User: What surface does this 92-residue minibinder cover on its target, an archaeal DUF424 domain-containing protein?

Target: MAGNFYFKAHRHPEEVILAVCDEEILGQTFSEGDLRITVGEGFYGGDIIEEEELRTRLGTFTIINLVGNRVVDLAIAEGIVDPDAVMVIGGVKHAQAVTL

Starting binder: MTKAELIKSQVRQILKSSKKKAAIFEILFDAVKDELPEFMELAKVLTFDEFYDAWEALLESKGVEMTPDAKRVLWILANVVMDAQNIEVINQ

Backbone model:
Amino acid sequence: MAGNFYFKAHRHPEEVILAVCDEEILGQTFSEGDLRITVGEGFYGGDIIEEEELRTRLGTFTIINLVGNRVVDLAIAEGIVDPDAVMVIGGVKHAQAVTL
Amino acid sequence: MTKAELIKSQVRQILKSSKKKAAIFEILFDAVKDELPEFMELAKVLTFDEFYDAWEALLESKGVEMTPDAKRVLWILANVVMDAQNIEVINQ
Repeated sequence: MAGNFYFKAHRHPEEVILAVCDEEILGQTFSEGDLRITVGEGFYGGDIIEEEELRTRLGTFTIINLVGNRVVDLAIAEGIVDPDAVMVIGGVKHAQAVTL
Repeated sequence: MTKAELIKSQVRQILKSSKKKAAIFEILFDAVKDELPEFMELAKVLTFDEFYDAWEALLESKGVEMTPDAKRVLWILANVVMDAQNIEVINQ
């Protein structure tokens, strides 16, 4: 079940925006208190890739947008995401990072 | 908490290590804050590229110089606004 990720690159001449989510949560909605997050198929619904390919792709972004406990934890371990910047809604981690 | 407040908070967190880009963000956001509700609706139907281009054109029409740093900040802001379409603030 787990192990793979949805990956979509939004490319411009000077920007590469990666939208990545855990495979199992695409299209799902999670709620906590007054907040609700939907893992939108239009933004995240790209190729399904394995972790090894994702690690290769994580070297080539200007903006990254992540939803899912597995992908956010991986990005923290890779030093891409500051743990303080992680939002949790309904038990699901969401984080964004940029290369400055 | 409003969507506008959520957006501002996320961009400020992202830019906290760059005083220059943080200052540029405040200028850009102030310039377009009145159009933010319309742009949040556009974010539901436009691609990311279309959304960025529309926002850049709006800023230019308001006399904002789109330097490389300003374009960088606008991409970050556009990403956060597109992301905010996935996050709803429910007040019941």

Expert: It covers several strands, their neighboring loops and part of a helix. The binder's fourth helix lies across target Ile63, Gln96 and Val98, its third meets His12 and Ile17, and its tail pairs with the target backbone from Asp34 to Thr38. All structures and binding outcomes here are computed, not measured.

User: Call the best design at each point the parent sequence. What do D53Y and I87V do together? Binder Asp53 has no steady partner, while Ile87, in the tail strand, rests on target Ile37.

Expert: Predicted binding is about the same, so the parent sequence stays. Val87 still meets target Ile37, and Tyr53 finds no lasting contact. A smaller branched side chain seems adequate in this strand.

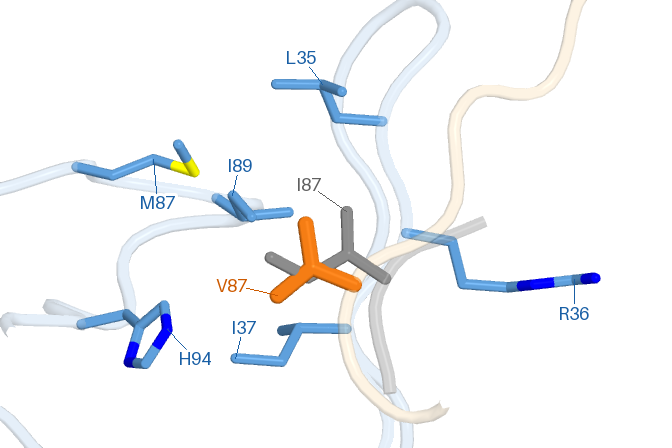
I87V, with the old side chain in gray, the new in orange, and target residues including Ile37, Met87 and His94 in blue. Only one of the repeated predictions is pictured each time, with dashes for its possible hydrogen bonds; the description keeps to bonds found in a majority of the models.

User: What about L6W with N79S? Leu6, in the first helix, grazes target Met87. Asn79, in the fourth, touches target Ile63 and hydrogen-bonds to Gln96.

Expert: This design is computed to be unfavorable. It cannot be placed reliably on the target, so its contacts are unknown. Serine may be too short or tryptophan too bulky, but the two effects cannot be separated.

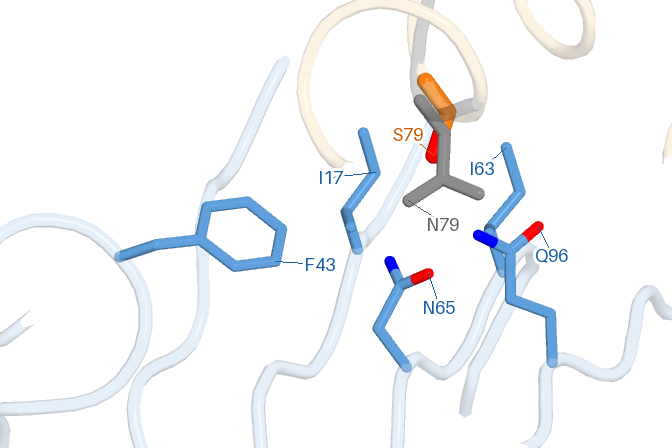
N79S beside target Ile63, Asn65 and Gln96.

User: Arg72, in the binder's fourth helix, forms a salt bridge with target Glu15, leans on Thr62 and hydrogen-bonds to the backbones of Thr62 and Thr99. How does R72K fare?

Expert: Affinity is expected to stay level, and the mutation is not kept. Lysine gives up target Thr62 but preserves the Glu15 bridge and the Thr99 bond, which appears sufficient here.

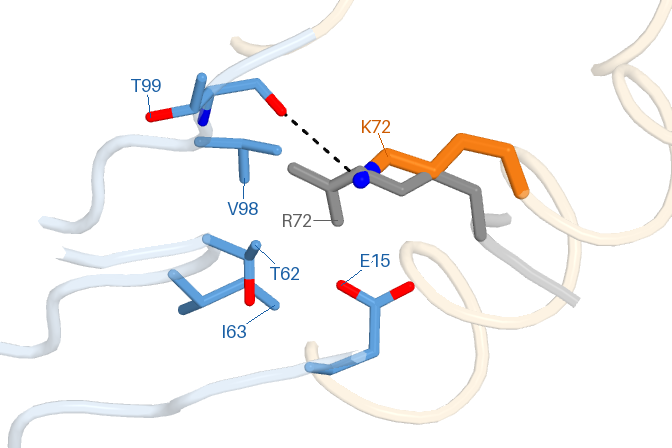
R72K near target Glu15, Thr62 and Thr99.

User: And R72G at that same position, together with N86H? Binder Asn86 ends the fourth helix, pairing its backbone with target Thr38.

Expert: The pair is predicted to diminish binding, and no dependable bound structure emerges. Glycine cannot form a salt bridge and tends to loosen helices, a plausible cause, although the histidine may contribute.

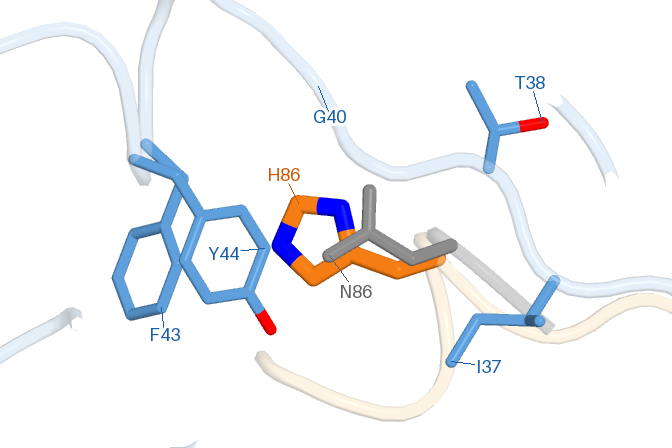
N86H near target Thr38, Gly40 and Phe43.

User: Returning to binder Ile87 and its contact with target Ile37, what does I87M do?

Expert: It is computed to be neutral, leaving the parent sequence in place. The methionine keeps Ile37 and also reaches the target's own Met87 and His94. Extra contacts evidently need not improve a design, perhaps because pinning down a flexible side chain has a cost.

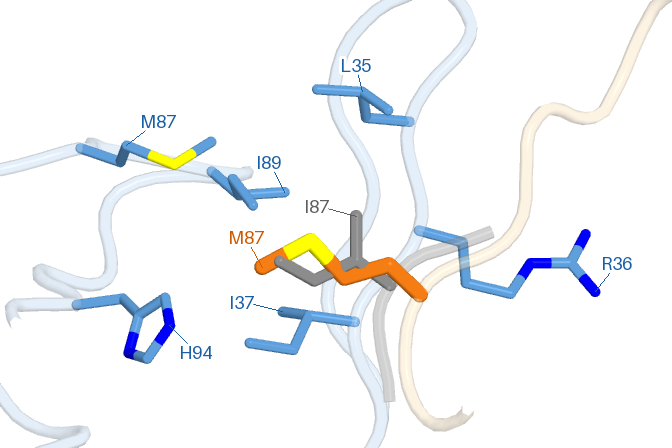
I87M among target Ile37, Met87 and His94.

User: Trp75, in the binder's fourth helix, lies against target His12 and Glu15. What happens with W75A?

Expert: It is predicted to stabilize the complex greatly, and this design becomes the parent sequence. Ala75 touches only Glu15, while binder Tyr52 now meets target His12. Binder Asp83 gains contact with target Phe43 and a hydrogen bond to Tyr44, though its bond to Asn65 goes, as does that between binder Asn79 and target Gln96. The bulky indole probably keeps the helices from settling against this polar loop.

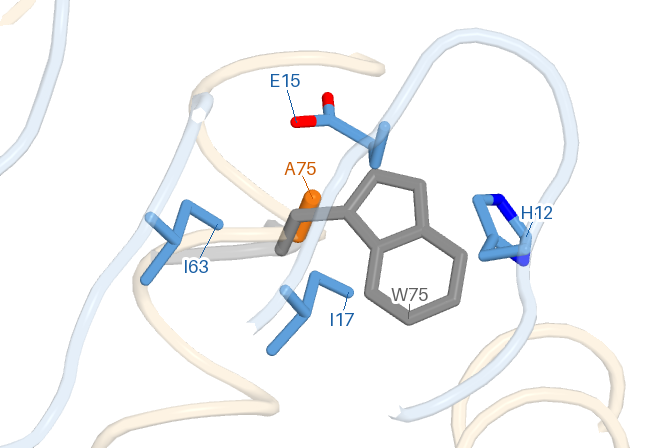
W75A facing target His12 and Glu15.

User: How about F48L with R72K? Phe48, in the third helix, now touches target His12 and Ile17. Arg72 holds target Glu15 and the backbones of Thr62 and Thr99.

Expert: Together they are expected to reduce affinity sharply. Leu48 keeps target Ile17 but loses His12, and Lys72 contacts Thr62 and Thr99 without the Glu15 salt bridge. The earlier tolerance of R72K casts suspicion on F48L, but lysine may also serve less well in this parent sequence.

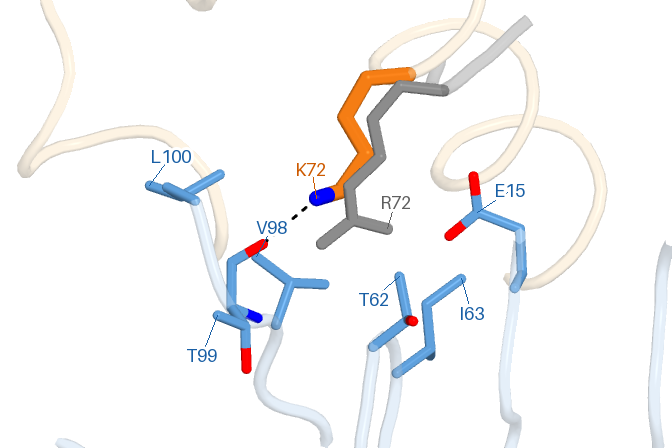
R72K with target Glu15, Thr62 and Thr99 nearby.

User: What of Q13R with D83Y? Gln13, in the first helix, touches target Ala85. Asp83, in the fourth, sits against target Phe43 and Asn65 and hydrogen-bonds to Tyr44, His94 and Gln96.

Expert: The combination is predicted to destabilize the complex. Arg13 adds a bond to the backbone of target Ala85. Tyr83 spreads over target Ile37, Asn65, Met87, His94 and Gln96, but leaves Phe43 and Tyr44 and bonds only to His94. The ring may be too large to sit where aspartate does, though neither mutation is tested alone.

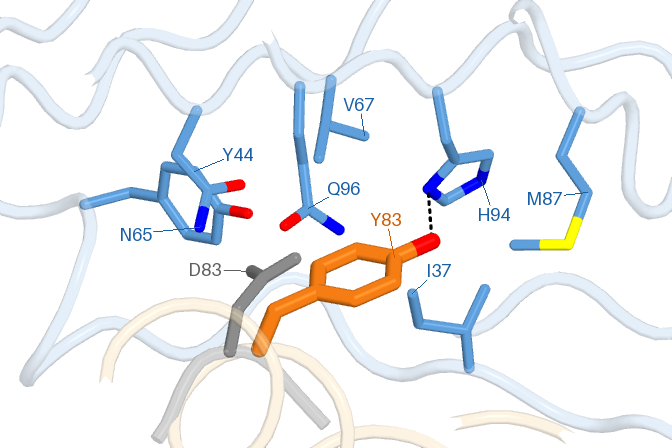
D83Y among target Ile37, Tyr44, Asn65, His94 and Gln96.

User: And I14L with I90L? Ile14, in the first helix, touches target Gln96 and Val98. Ile90, in the tail, touches target Asp34 and Arg36 and pairs with the Asp34 backbone.

Expert: This design is predicted to boost binding, and both mutations enter the parent sequence. Leu14 adds target Ala97, and its neighbor Leu15 reaches target Leu100. Leu90 retains its hold on Asp34 but loses Arg36. A closer fit of the first helix is one possible reason, but either mutation could be responsible.

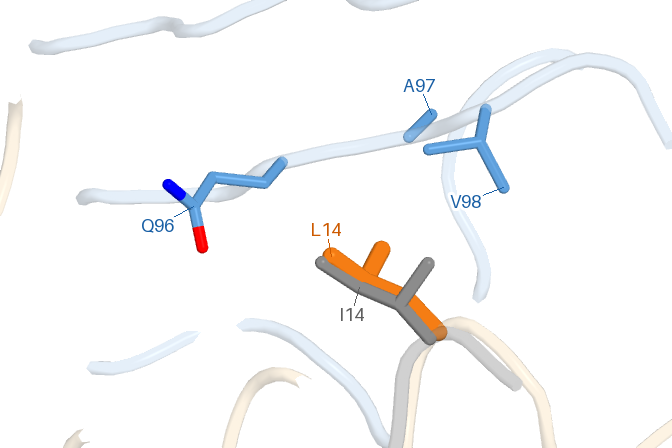
I14L against target Gln96, Ala97 and Val98.

User: Binder Asp83 still touches target Phe43 and bonds to Tyr44, His94 and Gln96. What does D83T do alone?

Expert: Threonine is computed to be unfavorable. It trades all four partners for contact and a hydrogen bond with target Asn65. A short side chain that branches near the backbone probably cannot span this site.

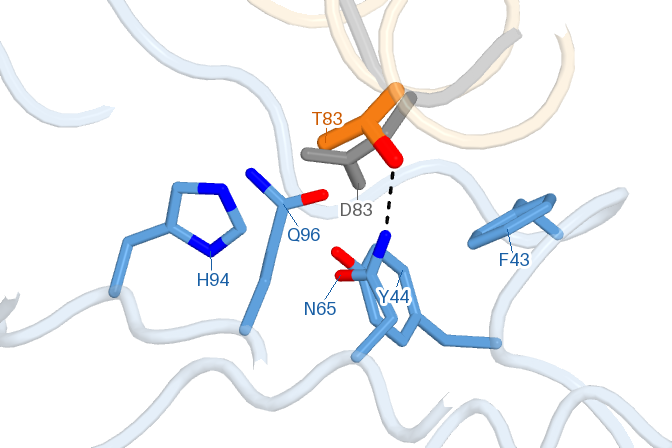
D83T near target Phe43, Tyr44 and Asn65.

User: What about I76F with E88D? Ile76, in the fourth helix, rests on target Ile63 and Val98. Glu88, in the strand, lies along target Arg36, making a salt bridge and pairing backbones.

Expert: These mutations are expected to reduce affinity. Asp88 keeps the bridge and pairing but loses the close packing. Phe76 adds target Leu100, while binder Leu15 and Lys21 lose it, and binder Arg72 loses its bond to Thr62. The ring may crowd its neighbors, although the shorter acid could share the blame.

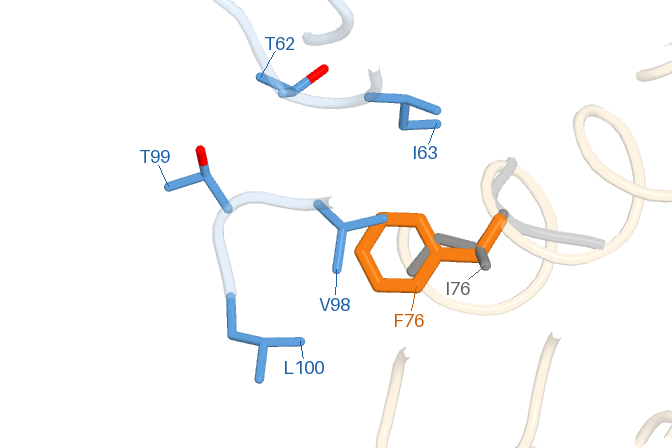
I76F beside target Ile63, Val98 and Leu100.

User: How does F48L fare by itself, given that binder Phe48 touches target His12 and Ile17?

Expert: It is predicted to diminish binding. This time Leu48 keeps His12 and loses Ile17, and binder Ile76 and Asp83 slip off target Ile63 and Phe43, respectively. In both designs containing it, leucine reaches only one of the ring's partners, suggesting that the broad aromatic face matters.

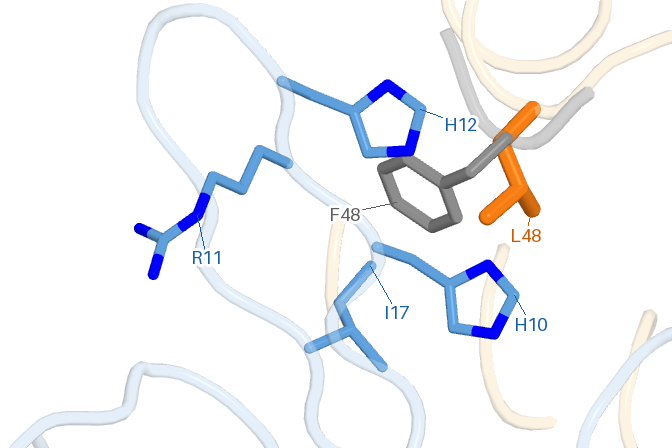
F48L next to target His12 and Ile17.

User: And K21W with N79D? Lys21, in the second helix, touches target Leu100. Asn79 touches target Ile63 and now hydrogen-bonds to Asn65.

Expert: That design is computed to be strongly unfavorable. Trp21 still meets Leu100 and Asp79 still meets Ile63, but its Asn65 bond is gone, and binder Asp83 shifts from target Phe43 and Tyr44 toward Asn65. A second negative charge one turn from Asp83 may be costly to bury, though the tryptophan cannot be excluded.

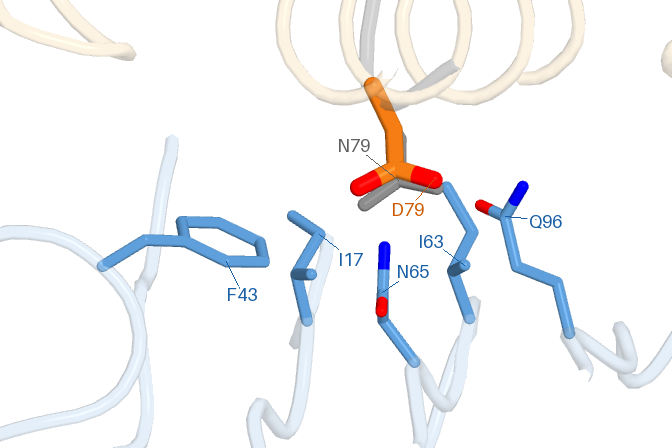
N79D near target Phe43, Ile63 and Asn65.

User: What does D83L do to the site where binder Asp83 meets target Phe43, Tyr44, His94 and Gln96?

Expert: Little change in affinity is expected, and the parent sequence keeps aspartate. Leu83 makes no side-chain hydrogen bonds but nestles against target Phe43, Tyr44 and Gln96. Hydrophobic contact with the aromatic pair apparently makes up for the lost polar bonds.

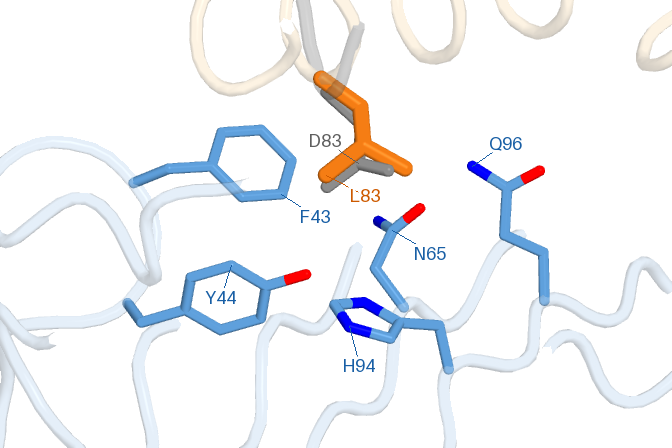
D83L among target Phe43, Tyr44 and Gln96.

User: Suppose D83N changes that same aspartate while I76F replaces the isoleucine lying on target Ile63 and Val98. What follows?

Expert: The two are predicted to destabilize the complex severely. Phe76 keeps both partners, but binder Leu15 again loses target Leu100 and Arg72 its bond to Thr62. Asn83 retains only the bond to target His94. Crowding by the ring and a weaker hold at position 83 may add up, in unknown proportions.

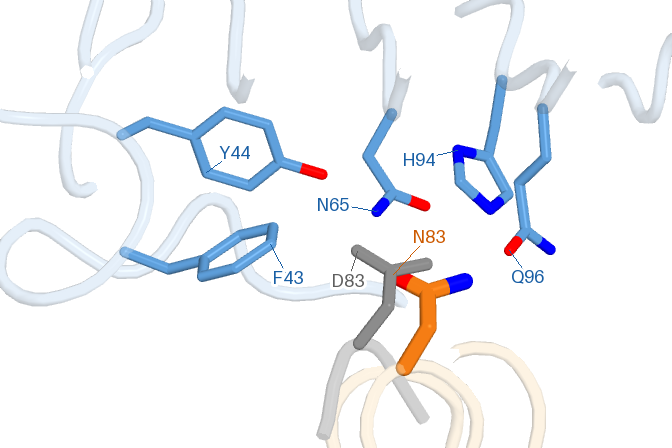
D83N beside target Tyr44, His94 and Gln96.

User: Asp49, in the binder's third helix, hydrogen-bonds to target His12. What is the effect of D49I?

Expert: It is expected to reduce affinity by a wide margin. Ile49 touches His12 but cannot bond to it, and binder Asp83 loses target Phe43 and Tyr44. The polar link to histidine may help position the whole binder.

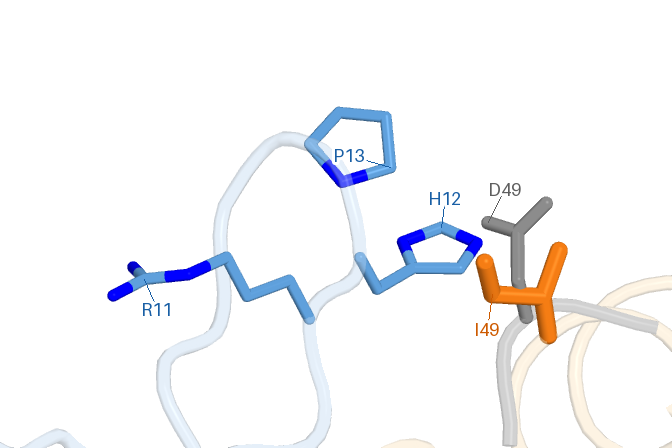
D49I by target Arg11, His12 and Pro13.

User: Binder Leu14 covers target Gln96, Ala97 and Val98. What about L14G?

Expert: Predicted binding hardly moves, and leucine stays. Gly14 only brushes target Val98 and Leu100, so the lost side-chain packing appears dispensable. That cautions against crediting the earlier paired gain to the contacts of Leu14.

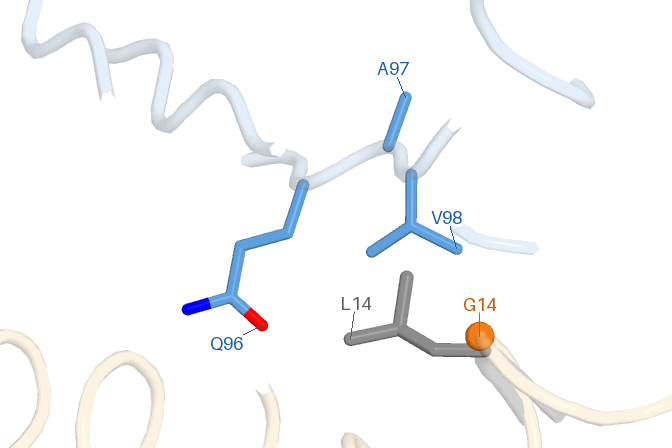
L14G opposite target Gln96, Ala97 and Val98.

User: And L14A, against those same target residues?

Expert: Alanine is also computed to be neutral and is not carried forward. It touches only target Val98, supporting the idea that this position needs little bulk.

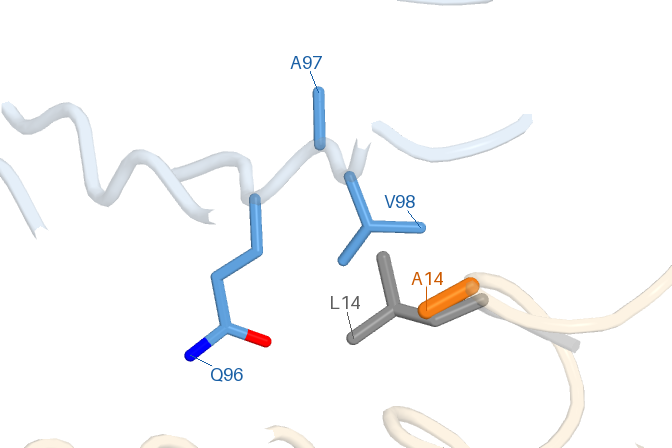
L14A alongside target Gln96, Ala97 and Val98.

User: Lys16, in the loop after the binder's first helix, forms a salt bridge with target Asp82. What does K16R do?

Expert: Arginine is expected to enhance affinity, and it joins the parent sequence. Arg16 bridges to the same Asp82, while binder Val89 loses touch with target Leu35. The contacts do not explain the gain, though a guanidinium group may meet the carboxylate with better geometry.

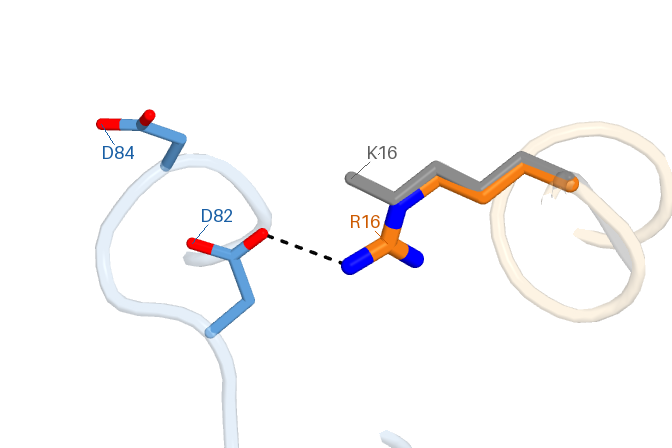
K16R near target Asp82 and Asp84.

User: Which design ranks highest overall?

Expert: The one carrying I14L, K16R, W75A and I90L, which is predicted to boost binding greatly over the start and has a confidently modelled interface.

Its sequence: MTKAELIKSQVRQLLRSSKKKAAIFEILFDAVKDELPEFMELAKVLTFDEFYDAWEALLESKGVEMTPDAKRVLAILANVVMDAQNIEVLNQ

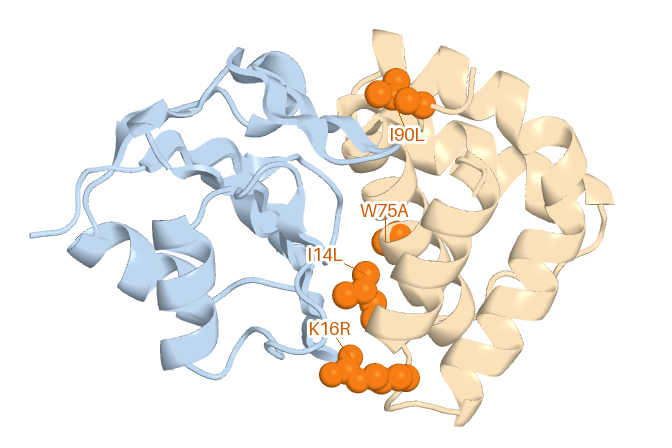
The whole final complex, with the target in pale blue, the binder in pale orange and side chains that differ from the start as orange spheres.

User: What does this target want from a binder?

Expert: Around target His12 and Ile17, the predictions favor an aromatic ring at binder position 48, a hydrogen-bonding aspartate at 49 and a small residue at 75. Along the fourth helix, they favor a positive charge at 72 that reaches target Glu15, and aspartate or leucine at 83 to engage target Phe43 and Tyr44. Isoleucine at 76 and neutral asparagine at 79 also look preferable over target Ile63, though that evidence comes from paired mutations.

At the edges, arginine is favored over lysine at 16, opposite target Asp82. The tail pairs with the target backbone through binder positions 86, 88 and 90, while positions 14 and 87 tolerate several side chains.

The predictions argue against tryptophan at 75, leucine at 48, isoleucine at 49 and threonine at 83. Less certainly, they also disfavor glycine at 72, phenylalanine at 76, serine or aspartate at 79, and tyrosine or asparagine at 83.